# Tuning an antibody Fv against beta-L-arabinobiosidase

Our target is beta-L-arabinobiosidase (HypBA2) from Bifidobacterium longum subsp. longum.

Target sequence: TNVDSASKSTTNVAKDADVTGTTYAEKDTNYPAKNAVDGKTVMESFWGTKGSENKTDTLNIKFKDGKQKIDDIRLYFYQSSSSQTISGYAEPANYKLEYQKDDGTWAPIADQVRTPNYAGANYNRIQFTPVETTTIRVTFTPQAGMAVGVKEIEAYNT

Starting Fv, numbered sequentially along each chain: VH: QVQLVQSGAEVKKPGASVKVSCKAFGYTFTGHALHWVRQAPGQGLEWVGWINPYSGDTNYAQKFQGRVTMTRDTSISTAYMELSRLRSDDTAVYYCARVRWGYDAFDIWGQGTMVTVSS VL: DIQMTQSPSSVSASVGDRVTIACRASESISSYLNWYQQRPGKAPQLLIYAASRLQSGVPSRFSGSGSGTDFTLTINSLQPEDFATYYCQQSWYYPWTFGGGTKLEIK

Predicted complex (target, then binder):
């Protein structure tokens, strides 16, 4: 008898996602948006918003394998305190998680449990009522005087 | 029981300062943002700003920048809003309110503190 | 700043009526639109968050809809306790801003 109650995905469906639609995607040639989905959380592989004149910037993540069921997002921020040559980055003051509905409109992800509740300096885990979607986006409000660096965003069905 | 309890009403003269307190009960104080919203008599609601009680970081509406200071004391789960150089149009009920992370909605409100500024 | 325009400013209705309140944002706020109820002399209370989601403990006769710039709060089968002032509020970008309010009065 097939009992699938423990089948959890260990596949990060955001890896190598299409980041088209990301604001400020290619302005910093060292820290392009694709670094946020390359599967690496190492210190200099991040999407950076330093120099952006936008009040917020949005990372857009279209899954390469189409519609996915997800319930678990992991966000890794870069902080400048870890480098002598890269300055001006800290975790955002706030971030907003949305998924794209079938009709193309956006909705906030429901019933989030964030660990930590505020934007954590490095690692953030967000668990939620599952959604089925092709695309997620995250909109970041930076702290005053700082830019946002995203080392990685991961998405799972756990 | 989750609640926010604010200090009592204040009467001040123009040019003075006021400091309103907001004490949290029944939840982890440092785990949620705390915002301040005011309402002048017979008027709508106006956002003043917020504090991250964990880090102490703040964000103020531009019209209050330079006159408002938000602080907290995590040992007693209490936030403070101080407004200086008071004018008669600062007369309002001042609310603290907890933000529901993820949706950014005010899910718990203090009872309000009336601040009256008159000569 | 994002301006929130609420209409009507007041409405007179009877118990059992269906009431609709509109809220318009001056620019897209996605679905980051909240609705609050405020009874005289009391703090506001959250009714609806994320445009359409009911806060715990709020009766199902309340519903919200909309995205982008145009939003609606609907009260089906109005009850005596529903006579209050209603505010919409955007939480998309700072400063967070409120609509001017809609006072719902018993006819």
């Amino acid at each position: 008898t097939n009992v699938d109650s423990a089948s959890k995905s260990t596949t990060n469906v955001a890896k190598d996602a299409d980041v088209t639609g990301t604001t400020y995607a290619e302005k910093d040639t060292n820290y392009p948006a694709k670094n946020a989905v390359d599967g690496k959380t190492v210190m200099e592989s991040f999407w950076g918003t330093k120099g952006s004149e936008n009040k917020t910037d949005t990372l857009n993540i279209k899954f390469k394998d189409g519609k996915q069921k997800i319930d678990d997002i992991r966000l890794y921020f870069y902080q400048s305190s870890s480098s002598q040559t890269i300055s001006g980055y800290a975790e955002p003051a706030n971030y907003k998680l949305e998924y794209q509905k079938d009709d193309g409109t956006w909705a906030p992800i429901a019933d989030q449990v964030r660990t930590p509740n505020y934007a954590g300096a490095n690692y953030n885990r967000i668990q939620f009522t599952p959604v089925e979607t092709t695309t997620i986006r995250v909109t970041f409000t930076p702290q005053a005087g700082m830019a946002v660096g995203v080392k990685e965003i991961e998405a799972y069905n756990t | 029981q989750v609640q926010l309890v604010q200090s009592g009403a204040e009467v001040k003269k123009p040019g003075a300062s006021v400091k309103v307190s907001c004490k949290a009960f029944g939840y982890t104080f440092t785990g949620h943002a705390l915002h301040w919203v005011r309402q002048a008599p017979g008027q709508g609601l106006e956002w003043v700003g917020w504090i991250n009680p964990y880090s102490g970081d703040t964000n103020y509406a531009q019209k209050f920048q330079g006159r408002v200071t938000m602080t907290r004391d995590t040992s007693i789960s209490t936030a403070y809003m101080e407004l200086s150089r008071l004018r008669s149009d600062d007369t309002a009920v001042y609310y603290c309110a907890r933000v529901r992370w993820g949706y950014d909605a005010f899910d718990i409100w203090g009872q309000g503190t009336m601040v009256t500024v008159s000569s | 700043d994002i301006q929130m325009t609420q209409s009507p400013s007041s409405v007179s209705a009877s118990v059992g009526d269906r009431v609709t309140i509109a809220c318009r944002a001056s620019e897209s706020i996605s679905s980051y639109l909240n609705w609050y109820q405020q009874r005289p002399g009391k703090a506001p209370q959250l009714l609806i968050y994320a445009a359409s989601r009911l806060q715990s403990g709020v009766p199902s006769r309340f519903s919200g809809s909309g995205s982008g710039t145009d939003f609606t709060l609907t009260i089906n089968s109005l009850q005596p306790e529903d006579f209050a002032t209603y505010y919409c509020q955007q939480s998309w970008y700072y400063p967070w801003t409120f609509g001017g309010g809609t006072k719902l009065e018993i006819k």

Every structure and binding effect here is a computed prediction, not a measurement.

## 1. Light-chain Y32W + W92T

We begin with two light-chain aromatics. Y32 rests against target K96, E98 and P108, and W92 against target K96 and T139. With Y32W + W92T, the binder is predicted to hold the target far less firmly, so the start remains our baseline.

The mutant has no reliable modeled placement, so we cannot interpret its contacts. Disrupted packing around target K96 is plausible, but either mutation could be responsible.

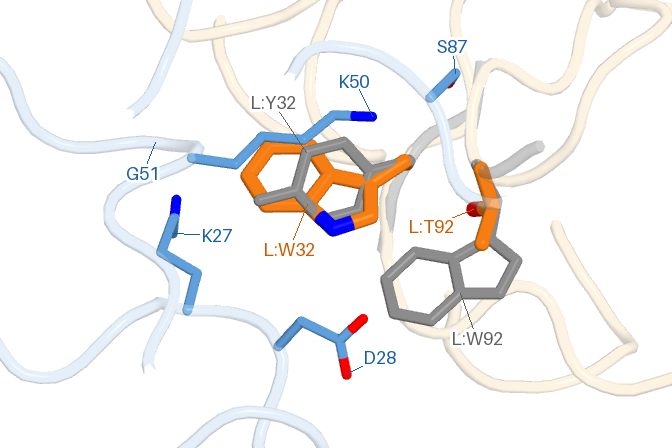
Light-chain Y32W + W92T, with the old binder overlaid on the new pose: old side chains gray, new ones orange, and target K27, D28, K50, G51 and S87 blue. Only one of the repeated predictions is pictured each time, with dashes for its possible hydrogen bonds; the discussion ignores those that don't recur across predictions.

## 2. Light-chain W96Y

Light-chain W96 makes no consistent contact with the target. We flag W96Y as tighter in the prediction, and it becomes the baseline.

The tyrosine only grazes target N94 and K96, but notice its neighbors. The light-chain W92 backbone gains a hydrogen bond to target K96, and light-chain Y94 gains one to target N94, although heavy-chain R100 loses its salt bridge to target D111. The smaller ring may let CDR-L3 settle against this strand.

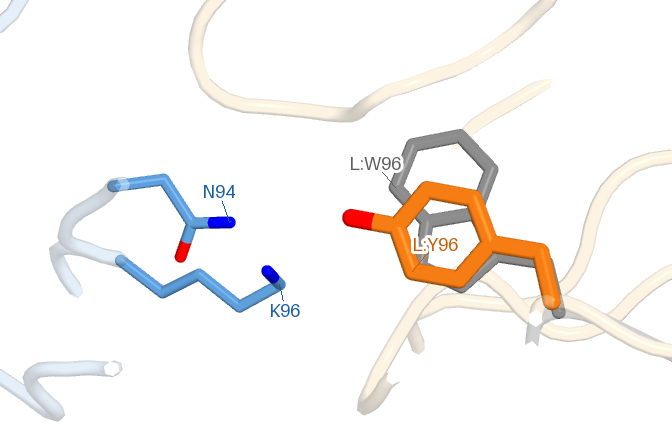
Light-chain W96Y beside target N94 and K96.

## 3. Heavy-chain A33L + Y54N + D57N

On the heavy chain, A33 has no stable contact, Y54 leans on target Y118, and D57 brushes target Q143. The triple substitution reduces predicted affinity, and we leave it behind.

Heavy-chain L33 reaches target Y118, N54 skims target N117, and N57 sits free. Heavy-chain G31 and Y103 lose hydrogen bonds while others form, suggesting an unfavorable shift of the loops.

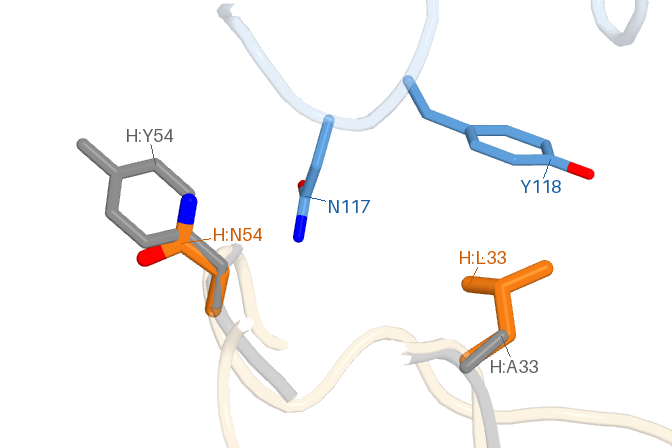
Heavy-chain A33L + Y54N near target N117 and Y118, with the old binder overlaid on the new pose.

## 4. Heavy-chain Y54N + W101E

Heavy-chain Y54 and W101 both lie against target Y118, and W101 also meets target N117. Predicted affinity for Y54N + W101E is essentially unaltered, so the baseline stands.

Both replacements preserve that packing, and N54 adds a hydrogen bond to target Y118. Apparently this patch can accept polar partners in place of large rings.

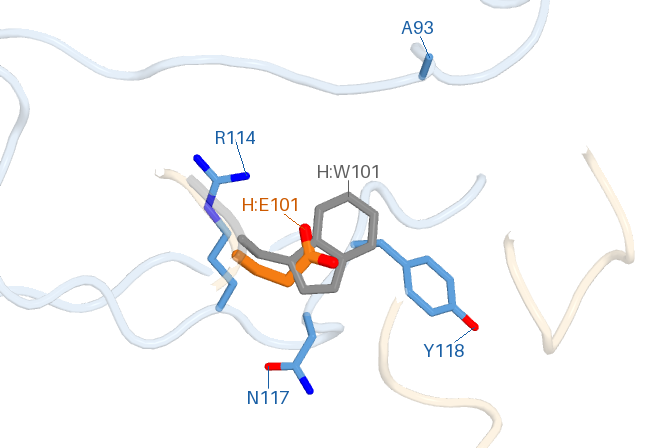
Heavy-chain W101E with target A93, R114, N117 and Y118.

## 5. Heavy-chain Y54N + D57N + light-chain Y96W

Here we replace heavy-chain Y54, on target Y118, and D57, at the edge of target Q143. We also revert light-chain Y96, which grazes target N94 and K96. With these mutations, the modeled binder probably holds less firmly, and we keep the baseline.

The asparagines retain the old contacts, but light-chain W96 disengages and W92 loses its backbone hydrogen bond to target K96. That makes the reversion a reasonable suspect.

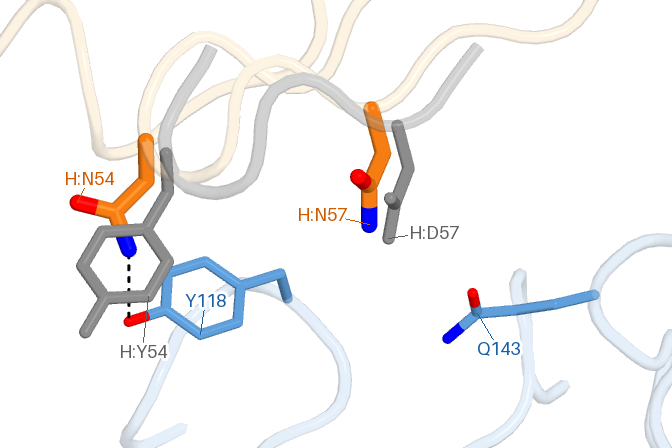
Heavy-chain Y54N + D57N with target Y118 and Q143.

## 6. Heavy-chain Y54N + N59Y + light-chain Y96W

Again we change heavy-chain Y54, on target Y118, and light-chain Y96, near target N94 and K96, now alongside heavy-chain N59, which has no regular partner. We flag this mutant as looser in the prediction and set it aside.

Heavy-chain Y59 finds target A93, but N54 and light-chain W96 make no lasting contact. Both hydrogen bonds that arrived with W96Y disappear, again suggesting that tyrosine supports CDR-L3.

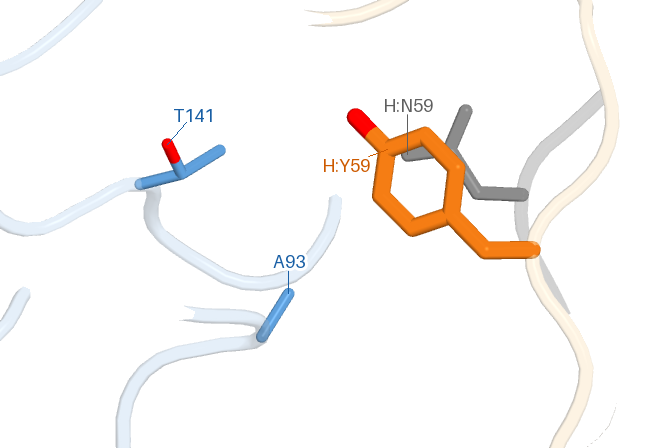
Heavy-chain N59Y with target A93 and T141.

## 7. Heavy-chain H32Y + Y54N + W101H

Heavy-chain H32 has no steady contact, while Y54 covers target Y118 and W101 covers target N117 and Y118. The combined substitution slightly enhances predicted affinity, so all three mutations join the baseline.

Heavy-chain Y32 now lies against target N117, N54 and H101 preserve the earlier packing, and the T30 backbone gains a hydrogen bond to target Y118. Smaller neighbors may let CDR-H1 approach, though we cannot credit any one mutation.

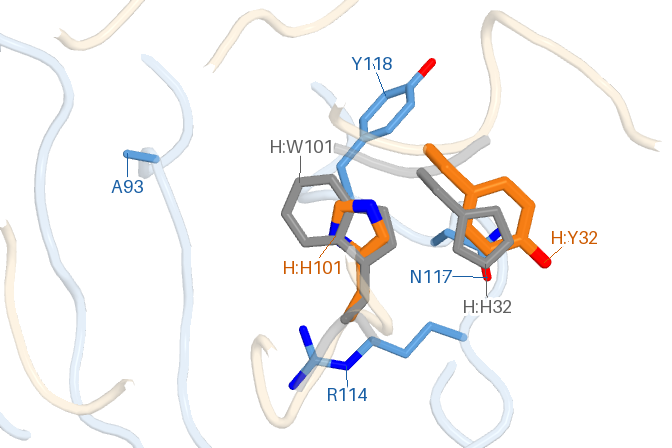
Heavy-chain H32Y + W101H with target A93, R114, N117 and Y118.

## 8. Heavy-chain A33L + H101W

Now we enlarge the unengaged heavy-chain A33 and restore tryptophan at H101, which sits against target N117 and Y118. Predicted affinity for this pair is compromised, and neither mutation is kept.

W101 spreads across target Q112, V113, R114 and N117, while L33 only brushes target Y118. Heavy-chain T30 and light-chain W92 lose their backbone hydrogen bonds, so the added bulk may buy local contact at the expense of overall fit.

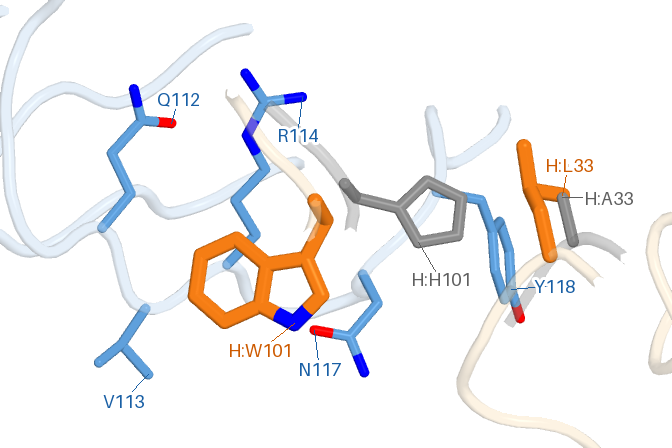
Heavy-chain A33L + H101W with target Q112, V113, R114, N117 and Y118.

## 9. Heavy-chain Y103T

Heavy-chain Y103 hydrogen-bonds to the target backbone at I109, D111 and Q112, and also rests on Q112. What does threonine do here? With Y103T, the binder is predicted to hold about as firmly, and the baseline keeps tyrosine.

T103 merely grazes target K96, but heavy-chain A33, H35 and W50 pick up target Y118. That rearrangement may offset the missing bonds.

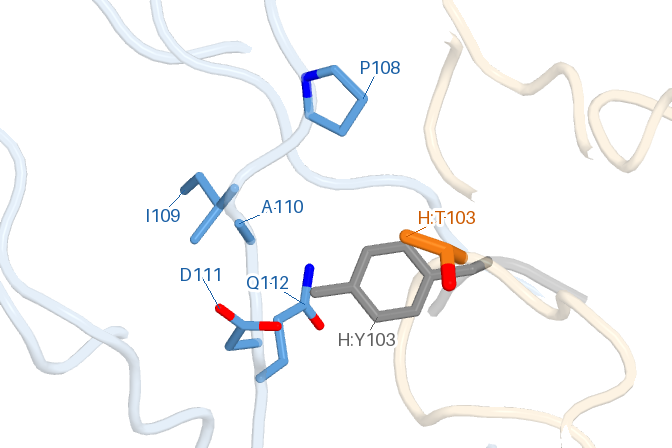
Heavy-chain Y103T beside target P108 through Q112.

## 10. Heavy-chain A33F + N52H

Heavy-chain A33 still lacks a stable contact, and N52 only skims target Y118. We flag A33F + N52H as looser in the prediction, so the baseline stays.

Both new rings meet target Y118, while heavy-chain H101 loses its packing there and T30 its backbone hydrogen bond. Perhaps the two rings together crowd out existing partners.

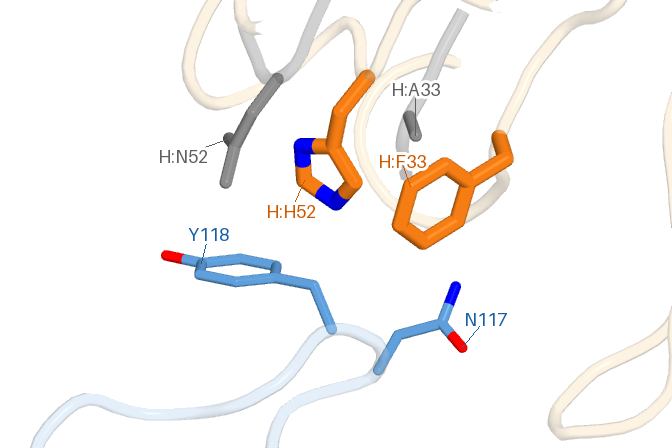
Heavy-chain A33F + N52H with target N117 and Y118.

## 11. Heavy-chain G31S

Heavy-chain G31 hydrogen-bonds through its backbone to target N117. The G31S substitution reduces predicted affinity, and we retain glycine.

Serine makes only glancing contact with target N117 and Y118, and that bond is gone. Glycine allows backbone shapes and close approaches that other residues resist, and this loop may depend on that freedom.

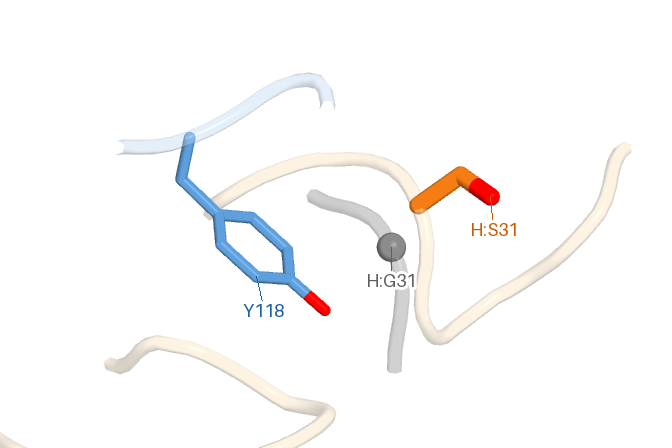
Heavy-chain G31S beside target Y118.

## 12. Heavy-chain A33F + G102A

Next we pair the unengaged heavy-chain A33 with G102, which lightly touches target Q112 and R114. Predicted affinity for A33F + G102A is slightly improved, and both enter the baseline.

F33 settles against target Y118, and A102 against target Q112 and R114, though heavy-chain Y103 gives up its packing on Q112. The added methyl may fill a small gap. Remember that A33F fares differently beside N52H: its value may depend on its company.

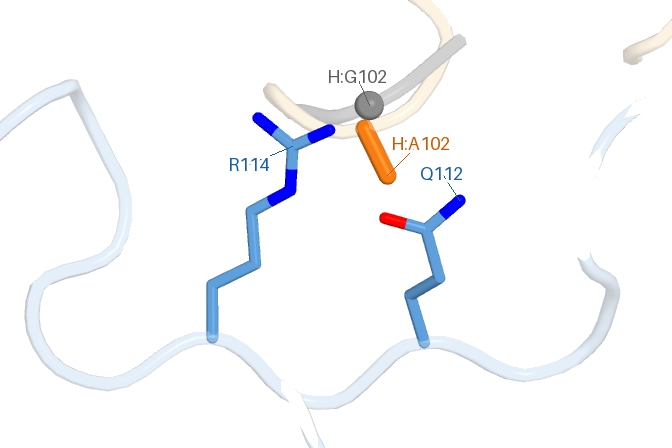
Heavy-chain G102A with target Q112 and R114.

## 13. Heavy-chain Y103S + light-chain Y32I

Heavy-chain Y103 bonds to the target backbone at I109, D111 and Q112, while light-chain Y32 spans target K96, E98 and P108. With both replaced, the binder is predicted to hold far less firmly, so we keep the tyrosines.

S103 just reaches target K96, and I32 retains only target P108. Since Y103T is tolerated in an earlier baseline, suspicion falls on the missing light-chain ring, although serine need not behave like threonine.

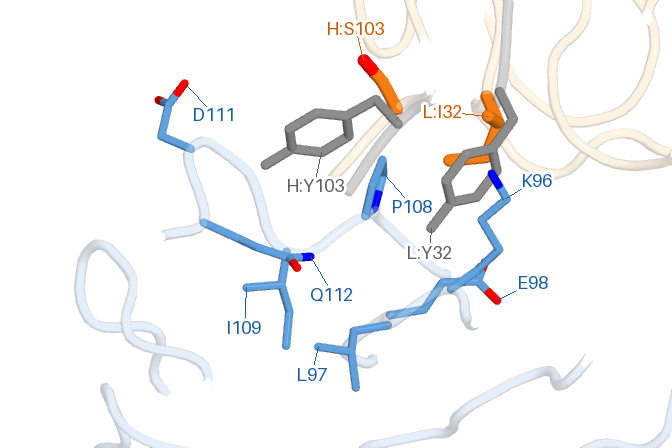
Heavy-chain Y103S + light-chain Y32I with target K96, E98, P108, I109, D111 and Q112.

## 14. Light-chain Y32H + Y94F

Light-chain Y32 covers target K96, E98 and P108, while Y94 hydrogen-bonds to target N94 and rests on target T141. We flag Y32H + Y94F as looser in the prediction, leaving the baseline unchanged.

Histidine still meets target K96 and P108 and hydrogen-bonds to E98. Phenylalanine keeps target T141 but, lacking a hydroxyl, loses the bond to N94. The smaller ring, the missing hydroxyl or both could explain the cost.

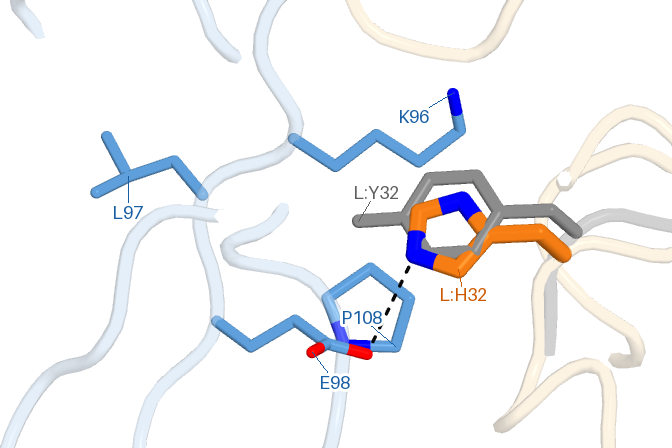
Light-chain Y32H with target K96, L97, E98 and P108.

## What the predictions favor

Our best design is mutant 12, predicted to bind far better than the start. It carries light-chain W96Y and heavy-chain H32Y + A33F + Y54N + W101H + G102A.

Final Fv: VH: QVQLVQSGAEVKKPGASVKVSCKAFGYTFTGYFLHWVRQAPGQGLEWVGWINPNSGDTNYAQKFQGRVTMTRDTSISTAYMELSRLRSDDTAVYYCARVRHAYDAFDIWGQGTMVTVSS VL: DIQMTQSPSSVSASVGDRVTIACRASESISSYLNWYQQRPGKAPQLLIYAASRLQSGVPSRFSGSGSGTDFTLTINSLQPEDFATYYCQQSWYYPYTFGGGTKLEIK

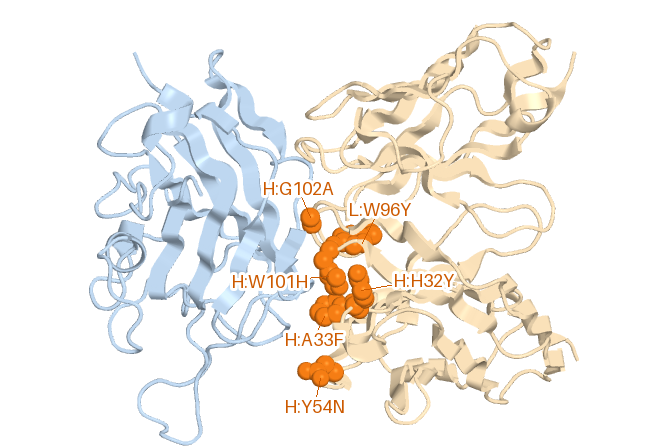
The final complex, with the target pale blue, the binder pale orange and side chains changed from the start as orange spheres.

So what does this target want? Around target N94, K96, E98, P108, T139 and T141, the predictions favor light-chain aromatics: Y32, W92 and Y94 provide broad packing and hydrogen bonds, although our evidence comes from paired mutations. Behind them, light-chain position 96 favors tyrosine over tryptophan, the only gain traced to a single mutation.

Around target N117 and Y118, they favor a heavy-chain combination: glycine at 31, aromatics at 32 and 33, and modest polar side chains at 54 and 101, with alanine at 102 facing target Q112 and R114. Heavy-chain Y103 bonds to the target backbone, yet threonine appears tolerable there.

The predictions caution against replacing light-chain Y32 or heavy-chain G31, and against combining bulk at heavy-chain 33 with larger residues at 52 or 101. Above all, weigh each new contact against the ones it displaces.